# Reshaping a minibinder against bacterial FabZ

The binder covers a largely nonpolar surface of FabZ, a 3-hydroxyacyl-[acyl-carrier-protein] dehydratase, where strands and short helices meet loops rich in proline and phenylalanine. It is a helical protein of 94 residues that reaches this surface mainly through helices 1, 4 and 5.

Target sequence: MTEGSPIKFELVDINAILQTLPHRFPMLLIDRVINIRADYSGIGIKNVTFNEPAFQGHFPERPVYPGVMMIEAMAQTAGVIGIKSVEGTEKPRAVYFLTIDKCKFRKPVLPGDTIEYHMRSLGRRKTMWWFHGDAKVNGQVVAEADVGAMLTD

Starting binder sequence: GEEEKMKKFEKDLQEMIRDIFKKMSPELKEKFKEYLKEYPNADKIFEALENGKGEFKEEAIELTVDMQALLFKEDKELYRELMRRLHKIEAEMQ

This is the structural model for those sequences.
Amino acid sequence: MTEGSPIKFELVDINAILQTLPHRFPMLLIDRVINIRADYSGIGIKNVTFNEPAFQGHFPERPVYPGVMMIEAMAQTAGVIGIKSVEGTEKPRAVYFLTIDKCKFRKPVLPGDTIEYHMRSLGRRKTMWWFHGDAKVNGQVVAEADVGAMLTD
Amino acid sequence: GEEEKMKKFEKDLQEMIRDIFKKMSPELKEKFKEYLKEYPNADKIFEALENGKGEFKEEAIELTVDMQALLFKEDKELYRELMRRLHKIEAEMQ
């Protein structure tokens, strides 16, 4: 029947994220996670607005969303996927150590953009999960990285 | 190439972090060190920040994110400096 198919979570909204991750403003960098396939994948969503902490620096000509924030958001998305994949067997409190590999910034992200963090699993060892992430705006990859997320009590 | 750009990026982030850390008040430095406790190389990073020597390039991105979060809450002038420098550094990656 559904044996061999990953368990799915279509939406982890902000209220569920607040119960899943310890991150809070201004460290919480995703609004929701959609289309989780347990152990495999999920998509983090961030709506970039001009009223964010990232734009408190003066960039009147070019308000560009920082790439390092996108890398952190990939790790947070991976953390949600990882926690949801073990729900019911474990209940870790996430303490995230971000490992980063193969990082590339390809296109600027601007206020008004919606970022999709397409995360897919590269593997898991104990409480460490590694993911490949593609950050997409309007279907185009704007950044990518391999990120590690650590799930701990 | 891309690898060379990434090495420069991490080096530039490292130097930004070092410079801003030096401007922090003693109280703010202590708060930032609480973030460092979660890093595997915490002692090495702490020493590098205190004496101005040593390397933490591999941690530079994560430290930048942690530093921005702290500064936004605790020191808006240093926050704006961090974000201006970050913008410049990232523009070279585009």

All structures and changes in binding described here are computed, not measured. Substitutions are always in the binder, and each mutant is compared with the parent sequence, the best design up to that point.

## R to E at position 80, E to R at 90

This mutant comes out far behind in the prediction and has no reliable bound structure. In helix 5, R80 only grazes target Q56, but E90 lies against target P66 and G67 and hydrogen-bonds to the backbone of G67 and V68. Arginine cannot replace a carboxylate as an acceptor for backbone NH groups, a plausible cause of the loss.

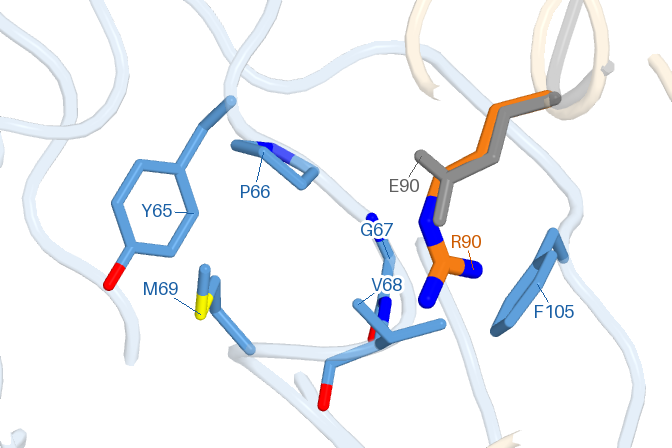
E to R at position 90, overlaid on the parent's pose near target P66, G67 and V68, with the old side chain gray, the new orange and the target blue. Each close-up shows one of several predicted models, with close polar atoms joined by dashes; the text follows the consensus of the predictions, so the two can differ.

## E to L at position 38, A to I at 69, F to Y at 72, R to N at 80

These substitutions are expected to reduce affinity. Positions 38 and 80 stay marginal, and in helix 4, I69 keeps alanine's contacts with target P26 and M27. Y72 retains target P53 and Q56 but loses F25. Added bulk at 69 or 72 may disturb the fit.

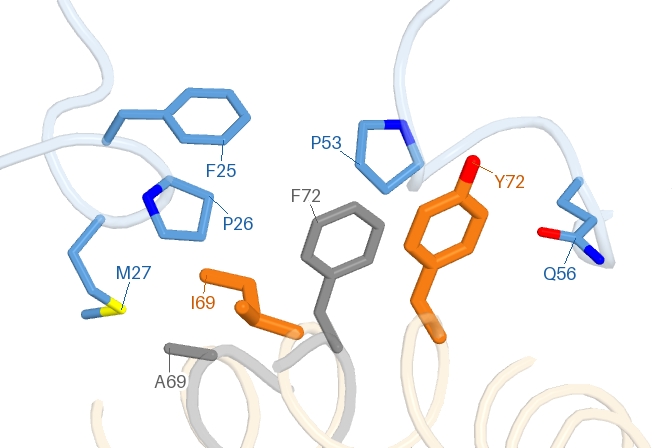
F to Y at position 72 and A to I at 69, beside target F25, P26, M27, P53 and Q56.

## A to Q at position 69, E to R at 90

A large loss is predicted, with no dependable placement on the target. The backbone bonds of E90 are again at stake, while glutamine brings a longer, polar side chain to target P26 and M27. Either could be responsible.

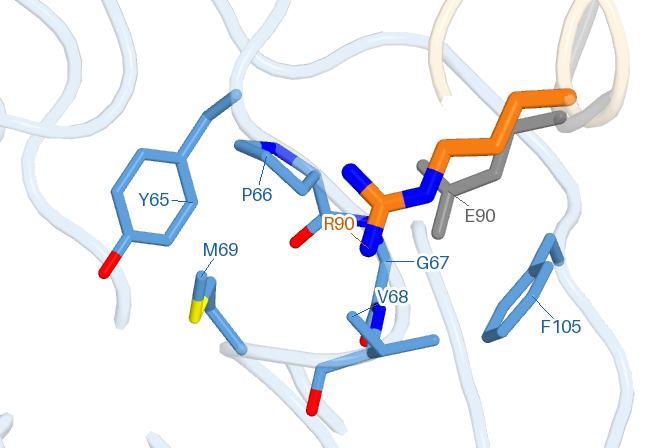
E to R at position 90, overlaid on the parent's pose near target P66, G67 and V68.

## E to G at position 2, L to Q at 13

The pair is predicted to be very harmful, leaving the binding mode unresolved. Glycine removes the salt bridge from E2 to target K104. L13, also in helix 1, only brushes target V68, but may help hold the binder's helices together.

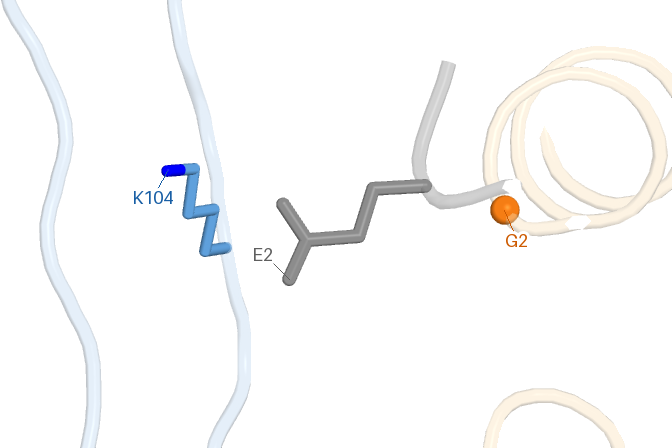
E to G at position 2, overlaid on the parent's pose beside target K104.

## E to Y at position 62, K to R at 73, E to P at 90, Q to M at 94

This mutant falls far behind in the prediction, without a trustworthy complex. E62, K73 and Q94 make only glancing contacts in the parent. Proline at 90 is the likeliest culprit, since it removes the carboxylate and tends to break helices.

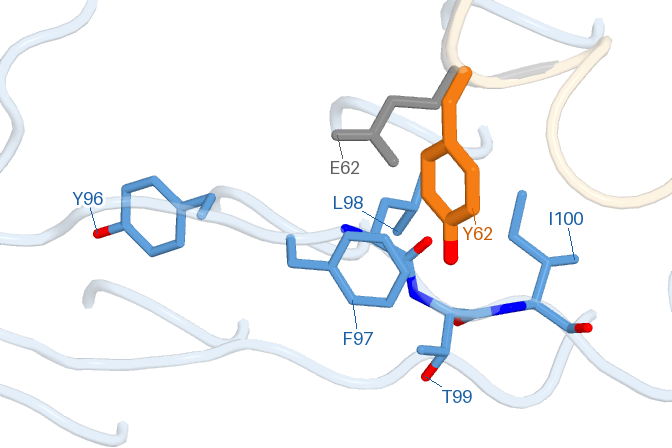
E to Y at position 62, overlaid on the parent's pose near target Y96, F97 and L98.

## Q to A at position 68, E to R at 90

Affinity is expected to drop sharply, and no convincing arrangement emerges. Alanine shortens the helix 4 side chain that rests on target M69. Every mutant lacking E90 has fared badly, which implicates that residue, although it is never changed alone.

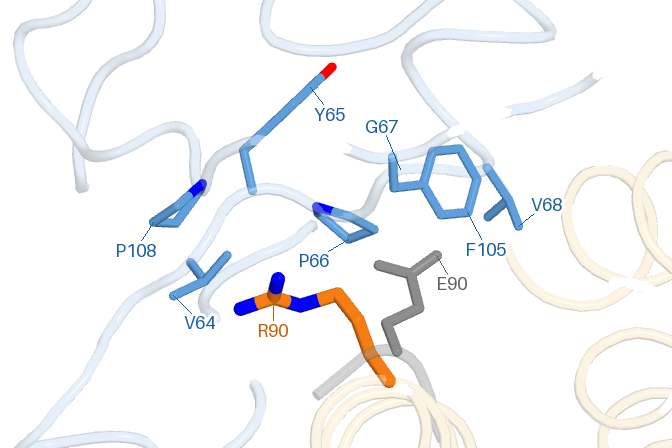
E to R at position 90, overlaid on the parent's pose near target P66, G67, V68 and F105.

## E to R at position 2, V to N at 65

The predicted loss is large, and the binder's placement is uncertain. Arginine puts a like charge where E2 pairs with target K104. Asparagine puts a polar amide where V65, in helix 4, nestles among target M27, V68 and E72. Both are plausibly costly.

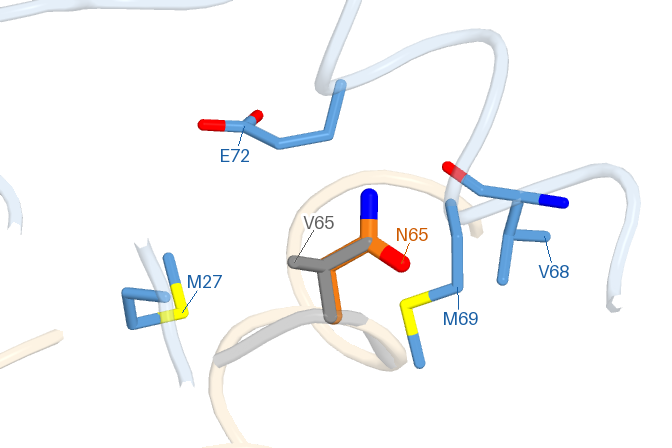
V to N at position 65, overlaid on the parent's pose among target M27, V68, M69 and E72.

## A to T at position 69, F to D at 72

These substitutions are predicted to be strongly harmful, with no credible bound structure. Aspartate offers a small charged group where F72 covers target F25, P53 and Q56. Threonine, branched and less suited to helices than alanine, may add to the damage.

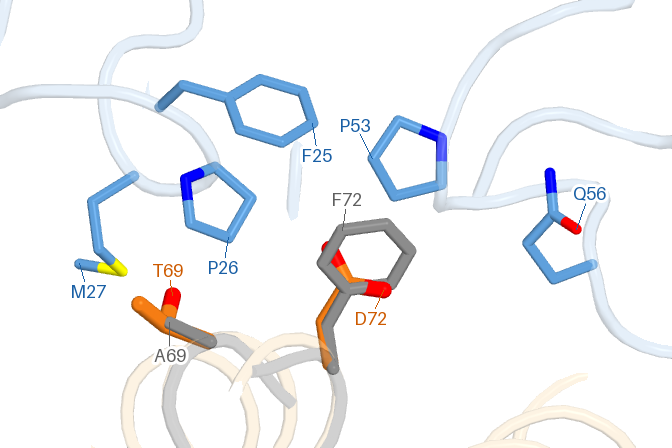
F to D at position 72 and A to T at 69, overlaid on the parent's pose near target F25, P26, M27 and P53.

## E to R at position 62, K to L at 73

This mutant comes out ahead in the prediction and becomes the parent sequence. In helix 4, E62 only skims target Y96 and F97, whereas R62 lies along F97 and hydrogen-bonds to its backbone, presumably as a donor to the carbonyl. L73 turns lysine's faint contact with target P26 into nonpolar packing. Either may supply the gain.

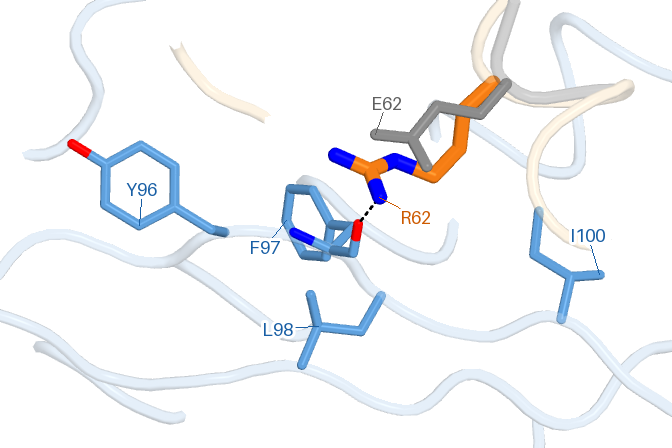
E to R at position 62, beside target Y96, F97, L98 and I100.

## M to L at position 93, Q to K at 94

The pair is predicted to be harmless but no help, and is not kept. At the end of helix 5, leucine takes over methionine's contact with target F105. The terminal K94 gives up only a faint contact with the same ring.

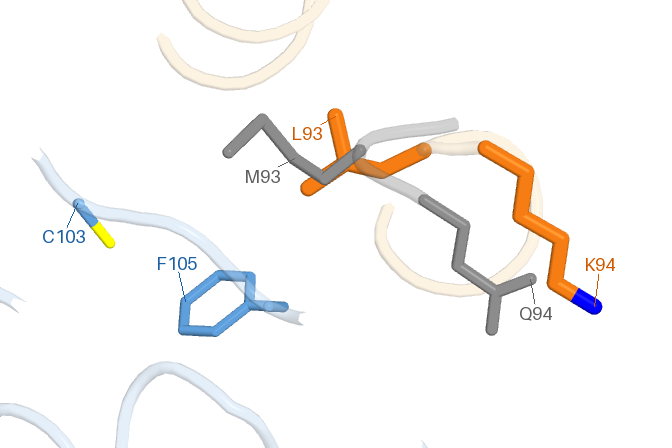
M to L at position 93 and Q to K at 94, near target C103 and F105.

## E to Y at position 10, E to K at 38, L to R at 73, R to Y at 84

Predicted affinity is about unchanged, so the parent sequence stands. Y84, in helix 5, spreads across target H58, F59 and P60, where arginine only grazed H58. R73 trades contact with target P26 for a hydrogen bond to the F25 backbone, and Y10 adds little. K38 loosens contact with target Y96, and binder Y79 loses its bond to target A54, so gains and losses may cancel.

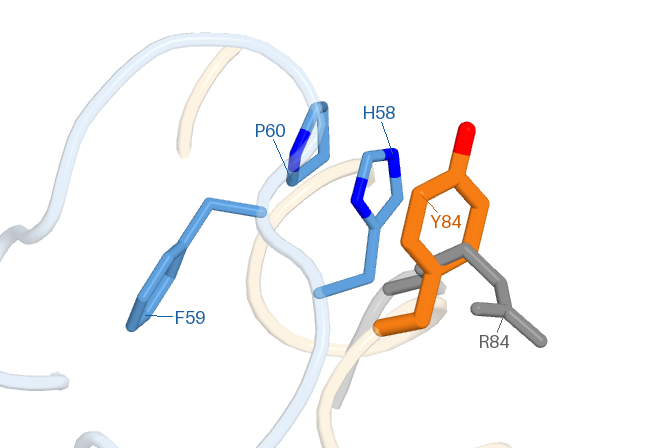
R to Y at position 84, beside target H58, F59 and P60.

## F to Q at position 72, L to F at 86

A steep loss is predicted, and the complex is no longer well defined. Glutamine removes the ring that now spans target F25, P26, P53 and Q56. Phenylalanine may also be too bulky where L86, in helix 5, fits against target P66 and V68.

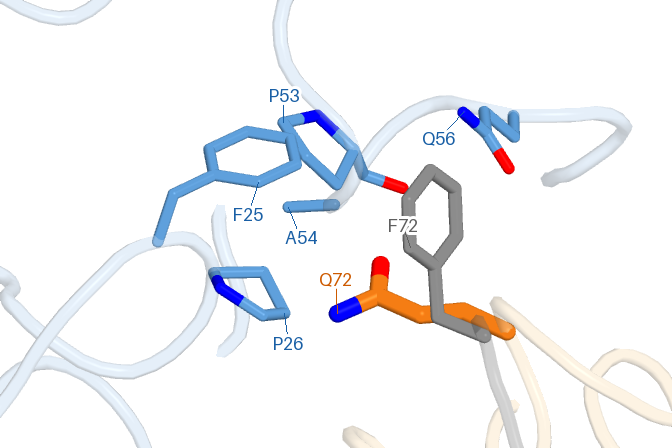
F to Q at position 72, near target F25, P26, P53 and Q56.

## L to E at position 13, F to Y at 72, Y to V at 79, M to L at 93

This mutant comes out far behind in the prediction, lacking a reliable placement. Valine cannot reproduce the hydrogen bonds from Y79, in helix 5, to the backbone of target P53 and A54. E13 adds charge at a possibly buried site. Y72 appeared in an earlier predicted loss, whereas L93 was tolerated.

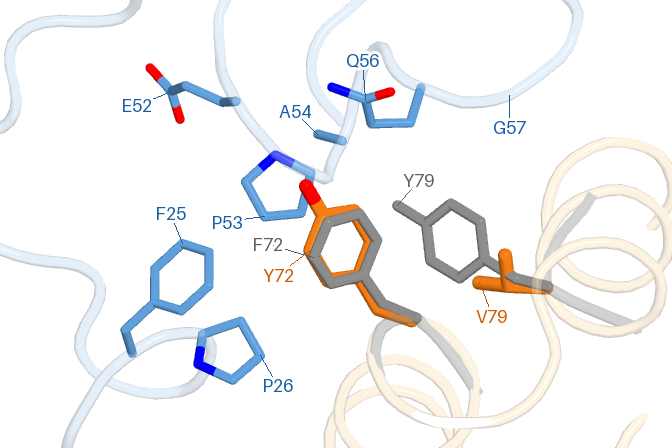
F to Y at position 72 and Y to V at 79, overlaid on the parent's pose near target F25, P53, A54 and Q56.

## I to V at position 61, H to D at 87

These substitutions are expected to reduce affinity greatly, leaving the binding mode in doubt. Valine may underfill the space that I61, in helix 4, occupies among target V68, I71 and I100. Aspartate replaces the H87 ring, in helix 5, with a charge beside target F59.

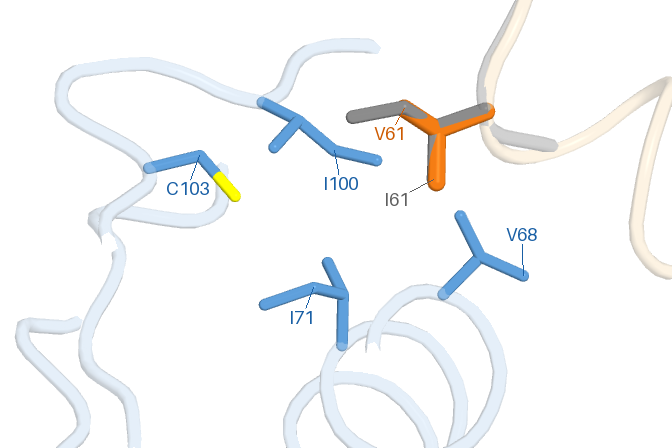
I to V at position 61, overlaid on the parent's pose among target V68, I71 and I100.

## Q to R at position 68, L to M at 73

The prediction is essentially level, and neither substitution is retained. R68 keeps the contact with target M69 and adds a hydrogen bond to the P26 backbone, while M73 rests on P26 as leucine does. Binder Y79 loses its bond to target A54, perhaps offsetting the addition.

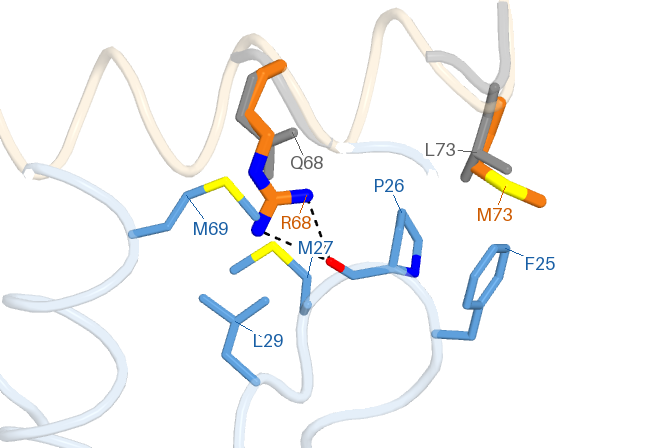
Q to R at position 68 and L to M at 73, near target P26, M27 and M69.

## E to R at position 38, R to H at 62

This pair is predicted to be neutral and is not carried forward. H62 preserves both interactions with target F97, adds a hydrogen bond to target E72 and reaches I100, suggesting that either donor can serve. R38, in a loop, exchanges firm contact with target Y96 for diffuse, light ones.

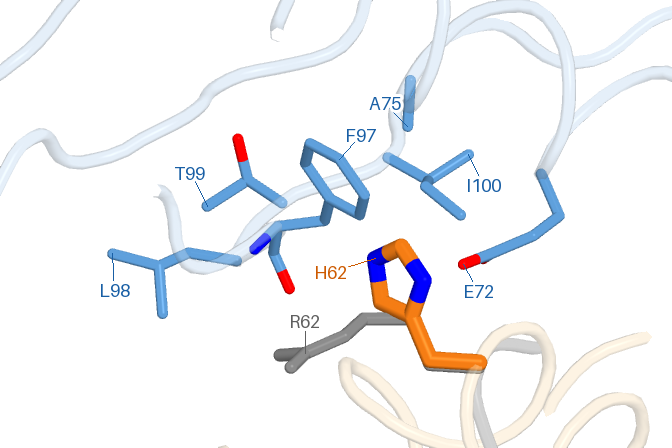
R to H at position 62, beside target E72, F97 and I100.

## M to Y at position 6, E to G at 38, E to Q at 59, Q to F at 94

Together these are expected to enhance affinity, and all are kept. Where Q94 only brushed target F105, F94 lays its ring against F105, R106, K107 and P108. Y6, in helix 1, keeps methionine's contact with target C103, and binder E2 regains its salt bridge to target K104. In the loops, G38 loosens contact with target Y96 and Q59 just reaches target L98. F94 is the most evident contributor, though its effect is not isolated.

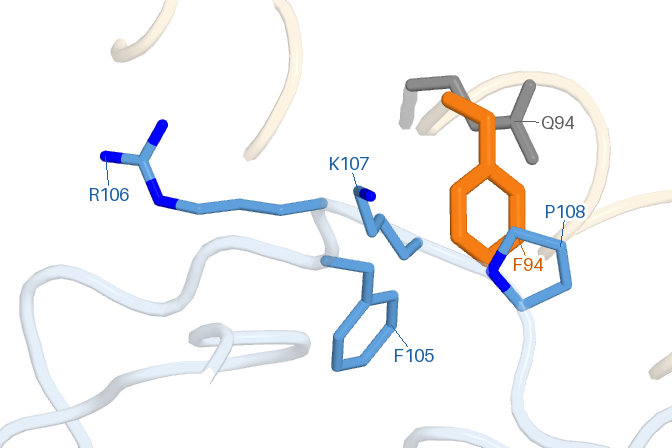
Q to F at position 94, beside target F105, R106, K107 and P108.

## The resulting design and the target's preferences

That mutant is the best overall, ahead of the start in predicted binding and with a confidently modelled interface. It carries Y6, G38, Q59, R62, L73 and F94.

Final binder sequence: GEEEKYKKFEKDLQEMIRDIFKKMSPELKEKFKEYLKGYPNADKIFEALENGKGEFKEQAIRLTVDMQALLFLEDKELYRELMRRLHKIEAEMF

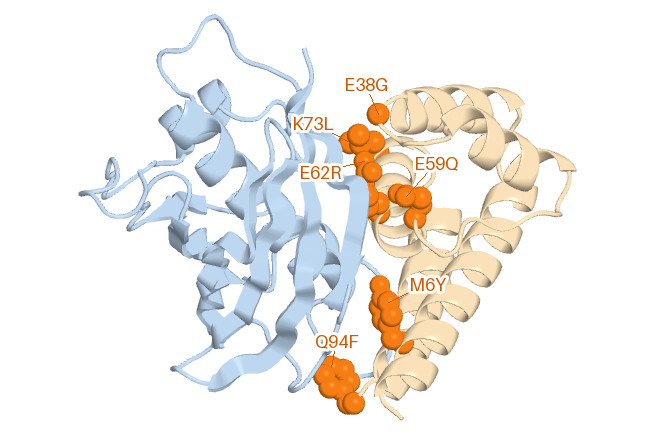
The final complex, with the target pale blue, the binder pale orange and side chains differing from the start as orange spheres.

The predictions favor a closely fitted nonpolar center: binder I61, V65 and L86 around target V68, a small A69 against target M27, and the rings of F72 and H87 near target F25 and F59. Around it, they favor binder E90 bonded to the target backbone at G67 and V68, Y79 bonded to target P53, and E2 paired with target K104.

The predicted gains come at the margins, with a hydrogen-bond donor at 62 facing target F97, a nonpolar side chain at 73 on target P26, and an aromatic residue at 94 beside target F105 to P108. Positions 38 and 73 tolerate varied chemistry.

The predictions disfavor replacing E2, Y79 or E90, adding polarity at 13, 65 or 72, and resizing the central side chains. Because every mutant combines substitutions, these preferences are inferences from groups of changes.